# A nanobody against a uPAR/Ly6 domain protein

The target is a uPAR/Ly6 domain-containing protein from Episquamata, a group of lizards and snakes, and the sequence may cover just one domain. The site is a face of β-strands bordered by loops.

Target sequence: MNKLLSVGLWILLAFSMVNSLKCYTCLFELKNGTCPSPKPPCIAQSRESCFRQKLFTESVLLYTTAGCAYDCRDVNGGRHIHHVNKCCTTEMCNSP

Starting nanobody (VHH): QVQLVESGGGLVQAGDSLRLSCAASGRTFSDYTMGWFRQALGKEREFVAVIFGDDGSTYYTDSVKGRFTISRDNAKNTVYLQMNSLKPEDTAVYYCARIDASPRASSPSLNPPAYWGQGTQVTVSS

In silico complex, binder last:
Amino acid sequence: MNKLLSVGLWILLAFSMVNSLKCYTCLFELKNGTCPSPKPPCIAQSRESCFRQKLFTESVLLYTTAGCAYDCRDVNGGRHIHHVNKCCTTEMCNSP
Amino acid sequence: QVQLVESGGGLVQAGDSLRLSCAASGRTFSDYTMGWFRQALGKEREFVAVIFGDDGSTYYTDSVKGRFTISRDNAKNTVYLQMNSLKPEDTAVYYCARIDASPRASSPSLNPPAYWGQGTQVTVSS
């Protein structure tokens, strides 16, 4: 009986860990990778992925934003001011 | 529907002060992270200062720390850059930007907003 409760707890813990996706979070990351306003990792909710979005002007990186995104899509768009977004689904995969 | 208009640039001498203004249109100005960037002739656009929408905290590039102050007046939908002790190397076109900086995005990764003004020239003579 105690062993059955123990197994149940381990299954719940393992299930909880498998269902928890943490994403690096930075509202505004500088070109050198500094995050002046650091945030705790976000926990991805249903239909969310980790994202990392870079903004460029004339091919020069200005800043990066990272976090959790609903219906995340990879993007490479724009011309003079353009942006690149990458989505990923492993723990902290959007880290610098 | 966001328009940004910078003003307050001009020709000054080293050591002088200027205050740049960035007037924004739109109903939800106070929630957004706002930044100042600059671009000197023949150089890449670079970060100067940011004021975060969530907590109002600020950050500056090293070369302007202690000389420049970013602030906002939500009643006027305006962001300011107070520039003191100006140096010739501060000569640039200064751009105001609205940055969509959120820890939790909804499909904005497909169309990230960085709304830019047209810029205001600051020239610091030696």
């Amino acid at each position: 009986m105690n062993k059955l409760l123990s197994v149940g707890l381990w299954i719940l813990l393992a299930f909880s860990m498998v269902n928890s996706l943490k994403c690096y979070t930075c509202l505004f990351e500088l070109k050198n990778g500094t995050c002046p306003s650091p945030k705790p990792p976000c926990i991805a909710q249903s239909r969310e992925s980790c994202f990392r979005q870079k903004l460029f002007t004339e091919s020069v990186l200005l800043y990066t934003t990272a976090g959790c995104a609903y219906d995340c899509r990879d993007v490479n768009g724009g011309r003079h001011i353009h942006h690149v977004n990458k989505c990923c689904t492993t723990e902290m995969c959007n880290s610098p | 529907q966001v328009q940004l208009v910078e003003s307050g640039g001009g020709l000054v001498q080293a050591g002088d002060s200027l205050r740049l203004s960035c007037a924004a249109s739109g109903r939800t100005f106070s929630d957004y992270t706002m930044g100042w960037f600059r671009q000197a002739l023949g150089k890449e656009r670079e970060f100067v200062a940011v004021i975060f929408g969530d907590d109002g905290s600020t950050y500056y590039t090293d070369s302007v720390k202690g000389r420049f102050t970013i602030s906002r007046d939500n009643a006027k939908n305006t962001v300011y850059l107070q520039m003191n002790s100006l140096k010739p190397e501060d000569t640039a076109v200064y751009y105001c930007a609205r940055i969509d900086a959120s820890p939790r995005a909804s499909s904005p990764s497909l169309n990230p907003p960085a709304y830019w003004g047209q810029g205001t020239q600051v020239t610091v003579s030696s």

Numbering is sequential along each chain, with no antibody scheme. All structures and binding effects here are presumably reasonable computational guesses, and none is measured.

At the start, the binder's CDR3 pairs backbone to backbone with target C68 and Y70, while its R104 forms a salt bridge with target E48. Binder F37, F47, V50, F52 and I99 surround target F28. Each trial modifies the template, meaning the best design so far, and is compared with it.

## CDR2 and the CDR3 loop

Trial 1 combines F52->R, S57->N, S107->D and P108->F, and is predicted to be severely damaging. No reliable pose emerges. Binder F52 had rested against target F28, P36 and S37, a largely nonpolar patch that plausibly suits arginine poorly, although any of the substitutions could contribute.

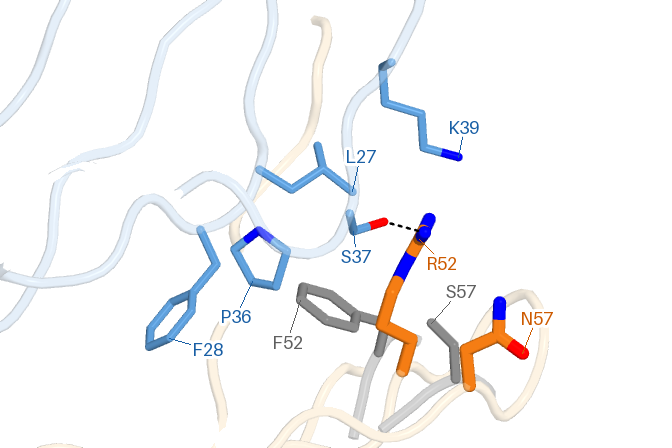
F52->R and S57->N near target F28, P36 and S37, with old side chains gray, new ones orange and target residues blue. Throughout, dashed lines are the polar contacts of just the one model drawn; the discussion ignores those that don't recur across predictions.

With D55->V and N111->P in trial 2, the modelled interface deteriorates. Valine loses the aspartate's marginal touch on target S37, while proline settles against target H83. These small changes do not explain the decline.

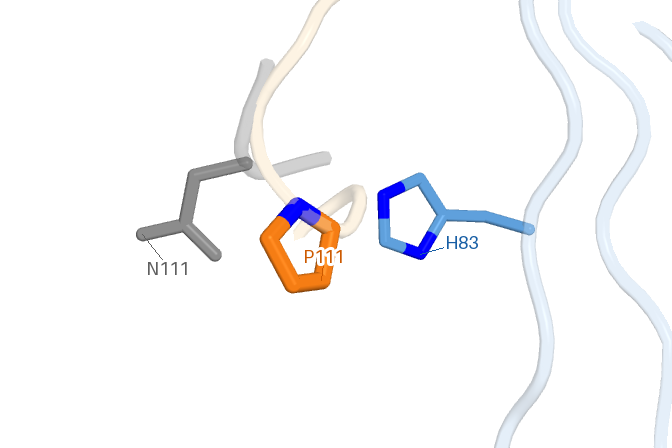
N111->P beside target H83.

Trial 3, with D54->T, A101->E, S107->G and N111->Q, scores below the template. Threonine gives up the salt bridge from binder D54 to target K39, and E101 puts a charge against the nonpolar target L27. Either could be costly. G107 keeps the backbone bond to target Y70, and Q111 reaches target Q53.

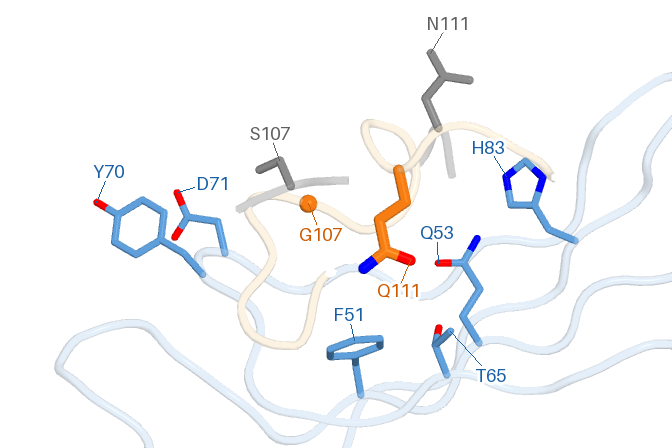
S107->G and N111->Q with target Q53, Y70 and H83.

F52->L, I99->Q, P103->Y and S106->P, in trial 4, are expected to reduce affinity sharply. Binder positions 52 and 99 both leave target F28, though Q99 finds hydrogen bonds to target T65 and the backbone of L27. Y103 loses the backbone bond to target C68, and S107 its bond to Y70. The new polar contacts apparently cannot replace that packing and pairing.

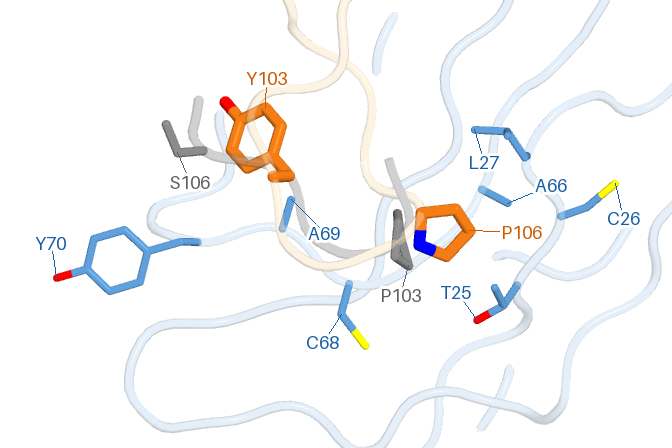
P103->Y and S106->P near target L27, C68 and Y70, with the old binder laid onto the new pose.

In trial 5, T33->S and P108->R are predicted to be tolerated, with no clear gain. Neither position holds a steady contact before or after, and the template stays.

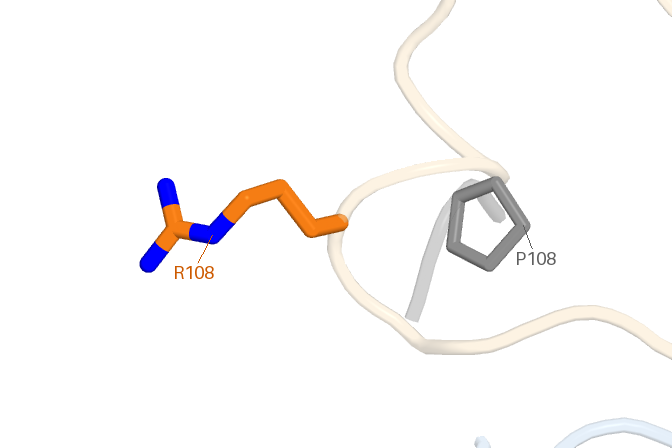
P108->R, with no target residue close enough to draw.

Predicted affinity decreases steeply in trial 6, which brings V50->F, F52->N, Y59->R and P112->Q. The complex has no dependable pose. Binder V50, F52 and Y59 had together covered target F28, L30 and P36, so added bulk and polarity probably spoil a close hydrophobic fit.

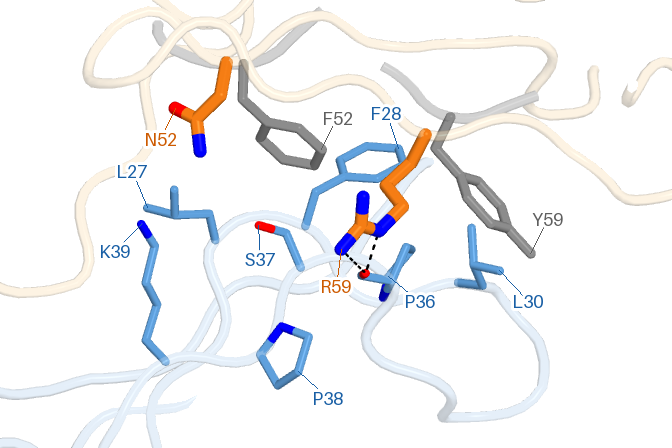
F52->N and Y59->R near target F28, L30 and P36.

## The CDR3 strand and its surroundings

Trial 7 pairs F52->Y with A105->Q and scores below the template. Tyrosine keeps target F28 and S37 but trades P36 for L27. Glutamine retains target F51 and the backbone bonds to C68 and Y70, while losing A69. The contacts do not single out a cause.

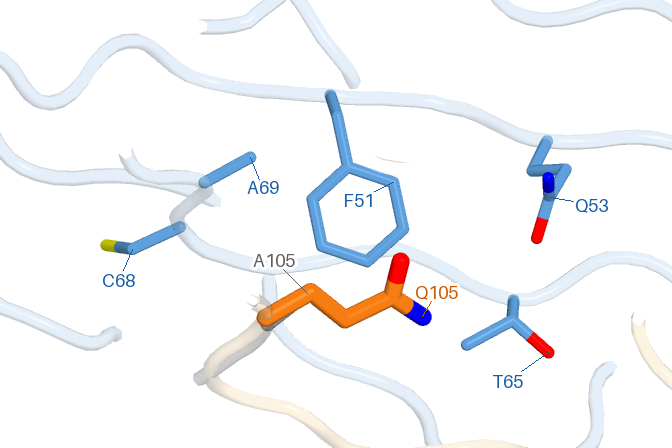
A105->Q among target F51, Q53 and A69.

For D31->N, D55->T, P103->V and A105->Q in trial 8, the modelled interface improves. Where proline packed against target L27, valine also reaches T25, C26 and K39, and keeps the backbone bond to C68. That broader packing is a likely contributor, since N31 and T55 make no steady contact, although removing two negative charges could also matter. Q105 behaves as in trial 7, which shifts suspicion there toward Y52. All four substitutions enter the template.

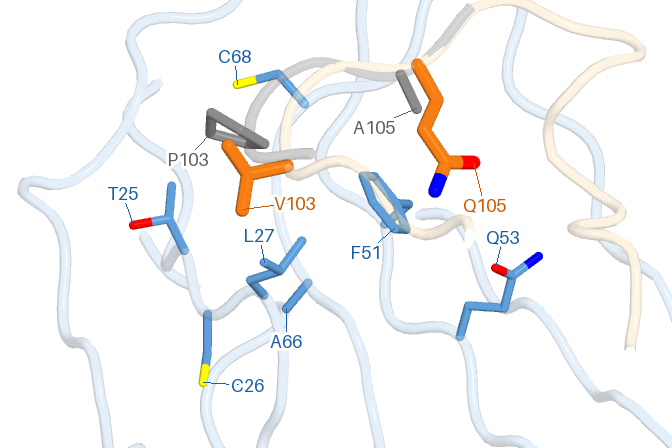
P103->V and A105->Q against target T25, C26, L27 and F51.

Trial 9, F52->I with R104->N, is predicted to be damaging. Isoleucine keeps only target S37, releasing L27, F28 and P36. Asparagine, shorter and uncharged, loses the arginine's salt bridge to target E48 and its hydrogen bond to the I43 backbone. The pose shifts, and either loss could be responsible.

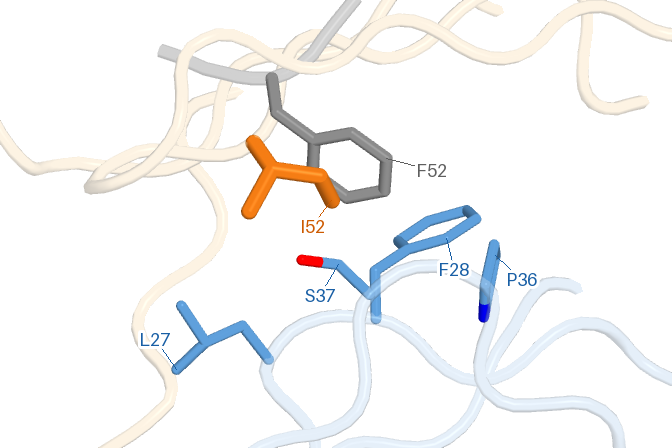
F52->I near target L27, F28, P36 and S37.

With I99->L, R104->K, S107->R and N111->A, trial 10 scores far below the template. L99 keeps target F28 and Y63, and A111 gains a backbone bond to target Q53. K104 holds nothing steadily, while R107 takes over target I43 and E48 but loses the backbone bond to Y70. The pose moves and binder V103 leaves target T25 and C26, suggesting that the salt bridge survives at the expense of the loop's fit.

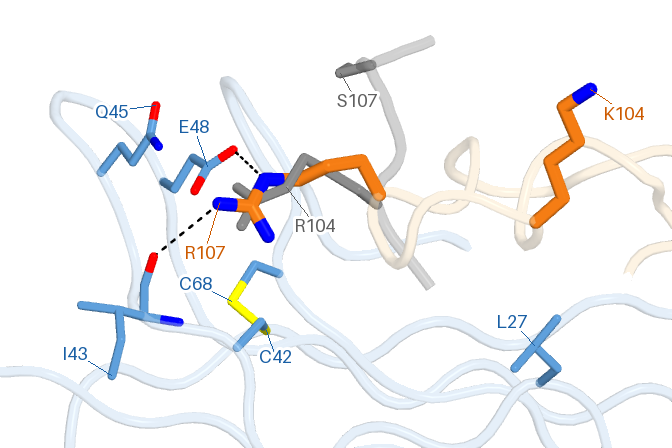
S107->R and R104->K near target I43, E48 and C68, with the old binder laid onto the new pose.

Trial 11 introduces Y59->L, V103->T, S107->G and A114->H, and predicted affinity decreases greatly. Most contacts persist, and H114 even gains target L55 and a hydrogen bond to Y63. T103 loses target K39, and binder F52 loses target P36. Threonine's hydroxyl may sit badly against target C26 and L27, but the contacts hardly account for so large a fall.

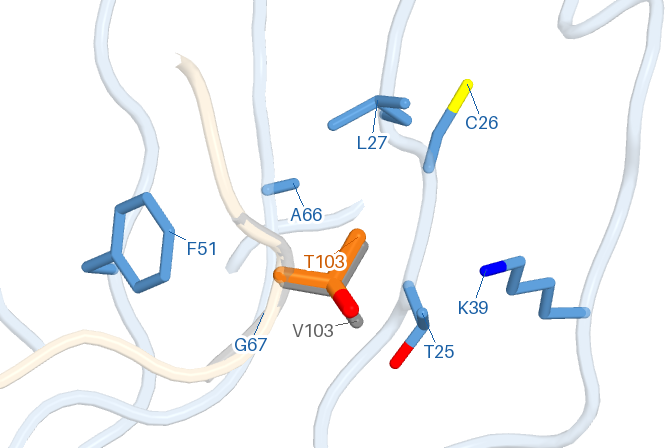
V103->T beside target T25, C26, L27 and K39.

## The CDR2 flank and the end of CDR3

V50->Q, Y59->R, A101->K and L110->A are expected to reduce affinity heavily in trial 12. No credible pose is found. Polar or charged groups replace residues that lay against target F28, L30, P36 and T65. Trial 6 also lost its pose with position 50 altered and R59 present, so those two changes cannot be separated.

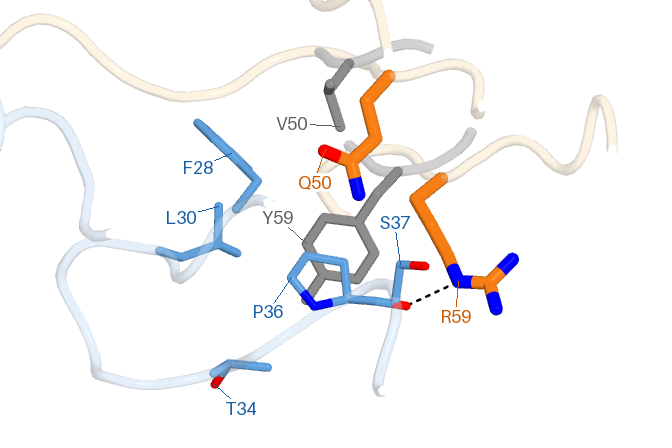
Y59->R and V50->Q near target F28, L30 and P36.

In trial 13, T33->A, Y59->Q, N111->G and A114->I are predicted to be advantageous. The binder reseats. Q59 leaves the tyrosine's site on target L30 and P36 to lie against K31 and hydrogen-bond to the L62 backbone. A33 meets target F28, G111 forms a backbone bond to target H83, and I114 packs against target I81, which alanine only grazed.

The framework follows, with binder F37 moving from target F28 to I81 and binder E44 giving up its salt bridge to target K31. The small residues may permit a closer approach, but the credit belongs to the set, and all four join the template.

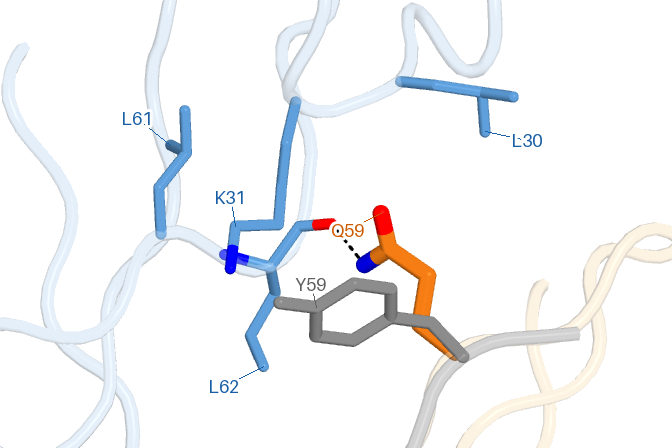
Y59->Q near target L30, K31 and L62, with the old binder laid onto the new pose.

The modelled interface deteriorates markedly in trial 14, with F52->Y, T55->G, V103->P and G111->P. Binder F52 had been packing against target F28, L30 and Y63, and binder T55 against target P36 and S37. Neither replacement holds a steady contact. P103 loses target C26, and P111, which has no amide hydrogen, loses the backbone bond to target H83. The cost is probably spread across both loops.

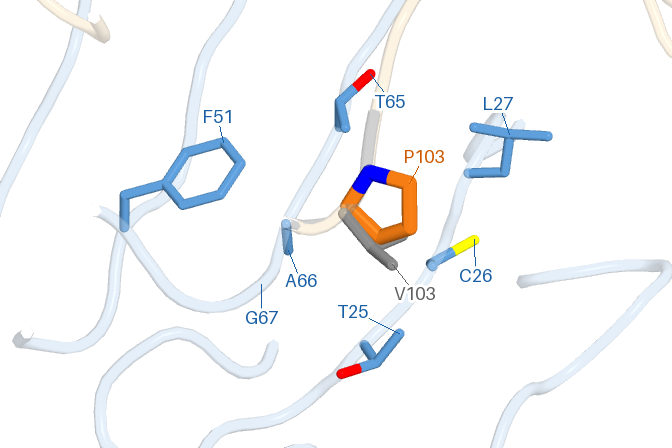
V103->P near target T25, C26 and L27.

Trial 15, S57->N with V103->L, scores about level with the template and is not carried forward. N57 reaches target L30, and leucine keeps valine's contacts while adding target K39. Position 103 seems to accept either aliphatic side chain, though the extra contacts bring no evident benefit.

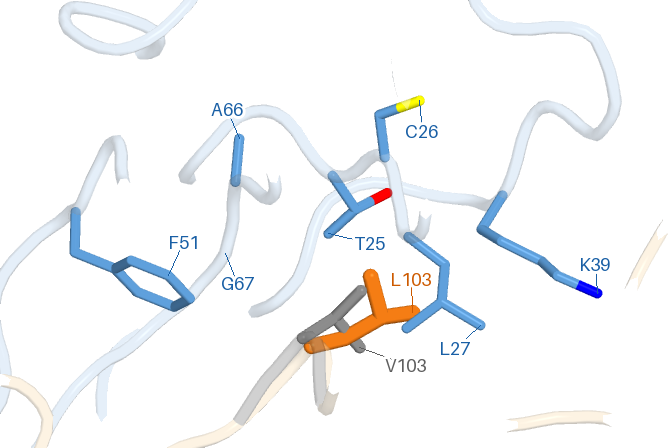
V103->L against target T25, C26, L27 and K39.

## CDR1 and the surrounding loops

Trial 16 restores starting residues through N31->D, Q59->Y, Q105->A and G111->N, and scores far below the template. Binder position 31 releases target L27, while positions 59, 105 and 111 lose their hydrogen bonds to target L62, Q53 and H83, respectively. Y59 returns to target L30 and P36, and the framework slides back onto target F28. Some or all of the replaced residues apparently sustain the newer pose.

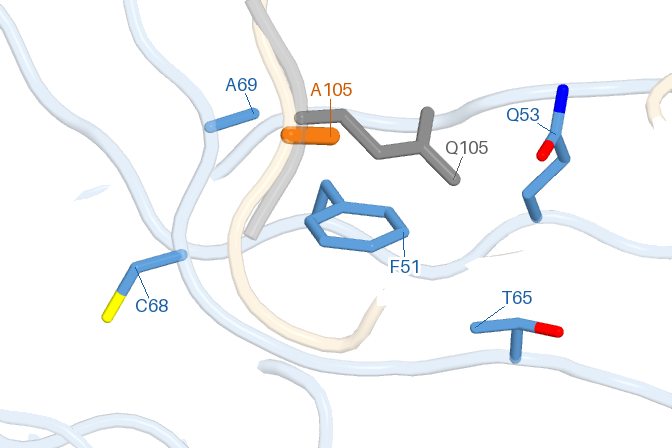
Q105->A near target F51 and Q53.

With F29->S and Y32->I in trial 17, predicted affinity increases, and both enter the template. Position 29 has no steady contact in either form, and position 32 still only brushes target F28. Elsewhere, binder F47 gains target V60 and binder S57 gains target L30, although binder E44 approaches the like charge of target E58. The effect may be indirect, perhaps through the shape of CDR1.

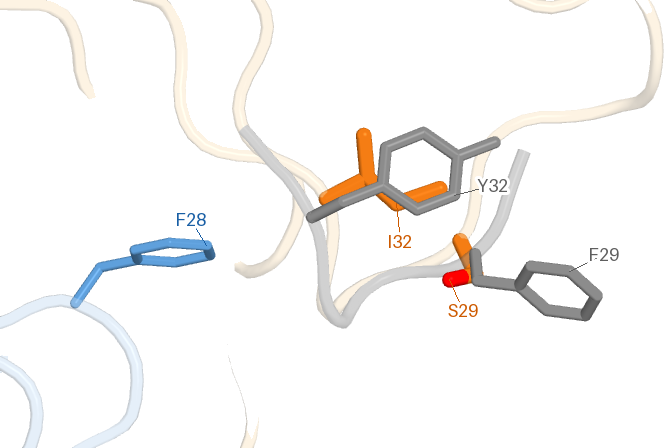
Y32->I and F29->S with target F28.

Trial 18, comprising F52->Y, Q59->Y, V103->P and I114->M, is predicted to be strongly damaging. Y52 gains a hydrogen bond to the target L62 backbone but loses L30. Y59 still binds target K31 but loses the L62 backbone, and P103 gives up target C26 and L27. M114 stays on target I81. As in trial 14, thinner packing at positions 52 and 103 is a plausible cause.

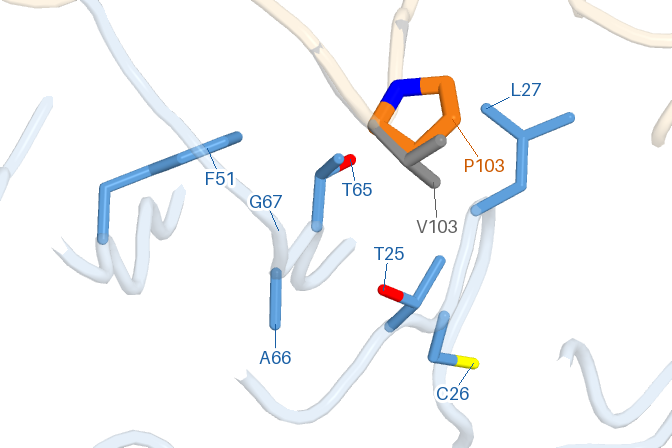
V103->P beside target T25, C26 and L27.

## What the target asks of a binder

The best design comes from trial 17 and carries the substitutions of trials 8, 13 and 17. It scores far above the start, with a confidently predicted interface.

Final sequence: QVQLVESGGGLVQAGDSLRLSCAASGRTSSNIAMGWFRQALGKEREFVAVIFGDTGSTQYTDSVKGRFTISRDNAKNTVYLQMNSLKPEDTAVYYCARIDASVRQSSPSLGPPIYWGQGTQVTVSS

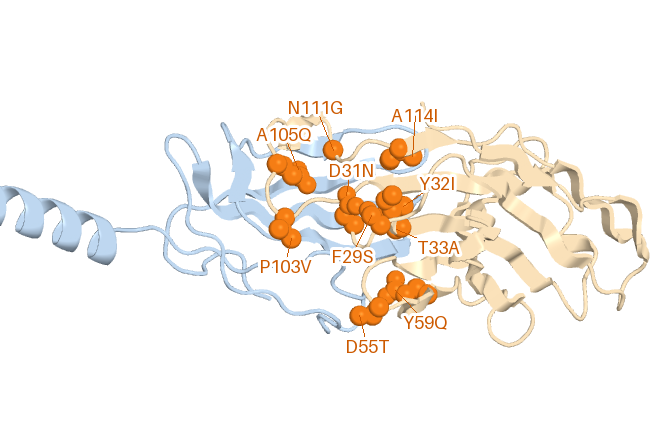
The final complex, with the target pale blue, the binder pale orange and side chains that differ from the start as orange spheres.

The predictions favor a CDR3 that pairs with the backbone of target C68 and Y70. Along it, they favor valine or leucine at 103 against target T25, C26 and L27, arginine at 104 for target E48 and the I43 backbone, and glutamine at 105 for target F51 and Q53.

They also favor hydrophobic cover over target F28, L30 and Y63, centered on binder F52. Every trial replacing that phenylalanine scores lower, even with tyrosine, although it is never changed alone. Binder F37, F47, I99 and I114 extend the nonpolar surface across target L55, V60, L62 and I81. The preferred pose comes with small residues at binder positions 33 and 111 and glutamine at 59, which bonds to the backbone of target K31 and L62.

The changes to avoid, on these predictions, are those that place charge against the target's hydrophobic patches, disrupt the backbone pairing, remove R104 or return proline to 103. Since the substitutions come in groups, each preference is an inference, and a new hydrogen bond alone is no assurance of higher predicted affinity.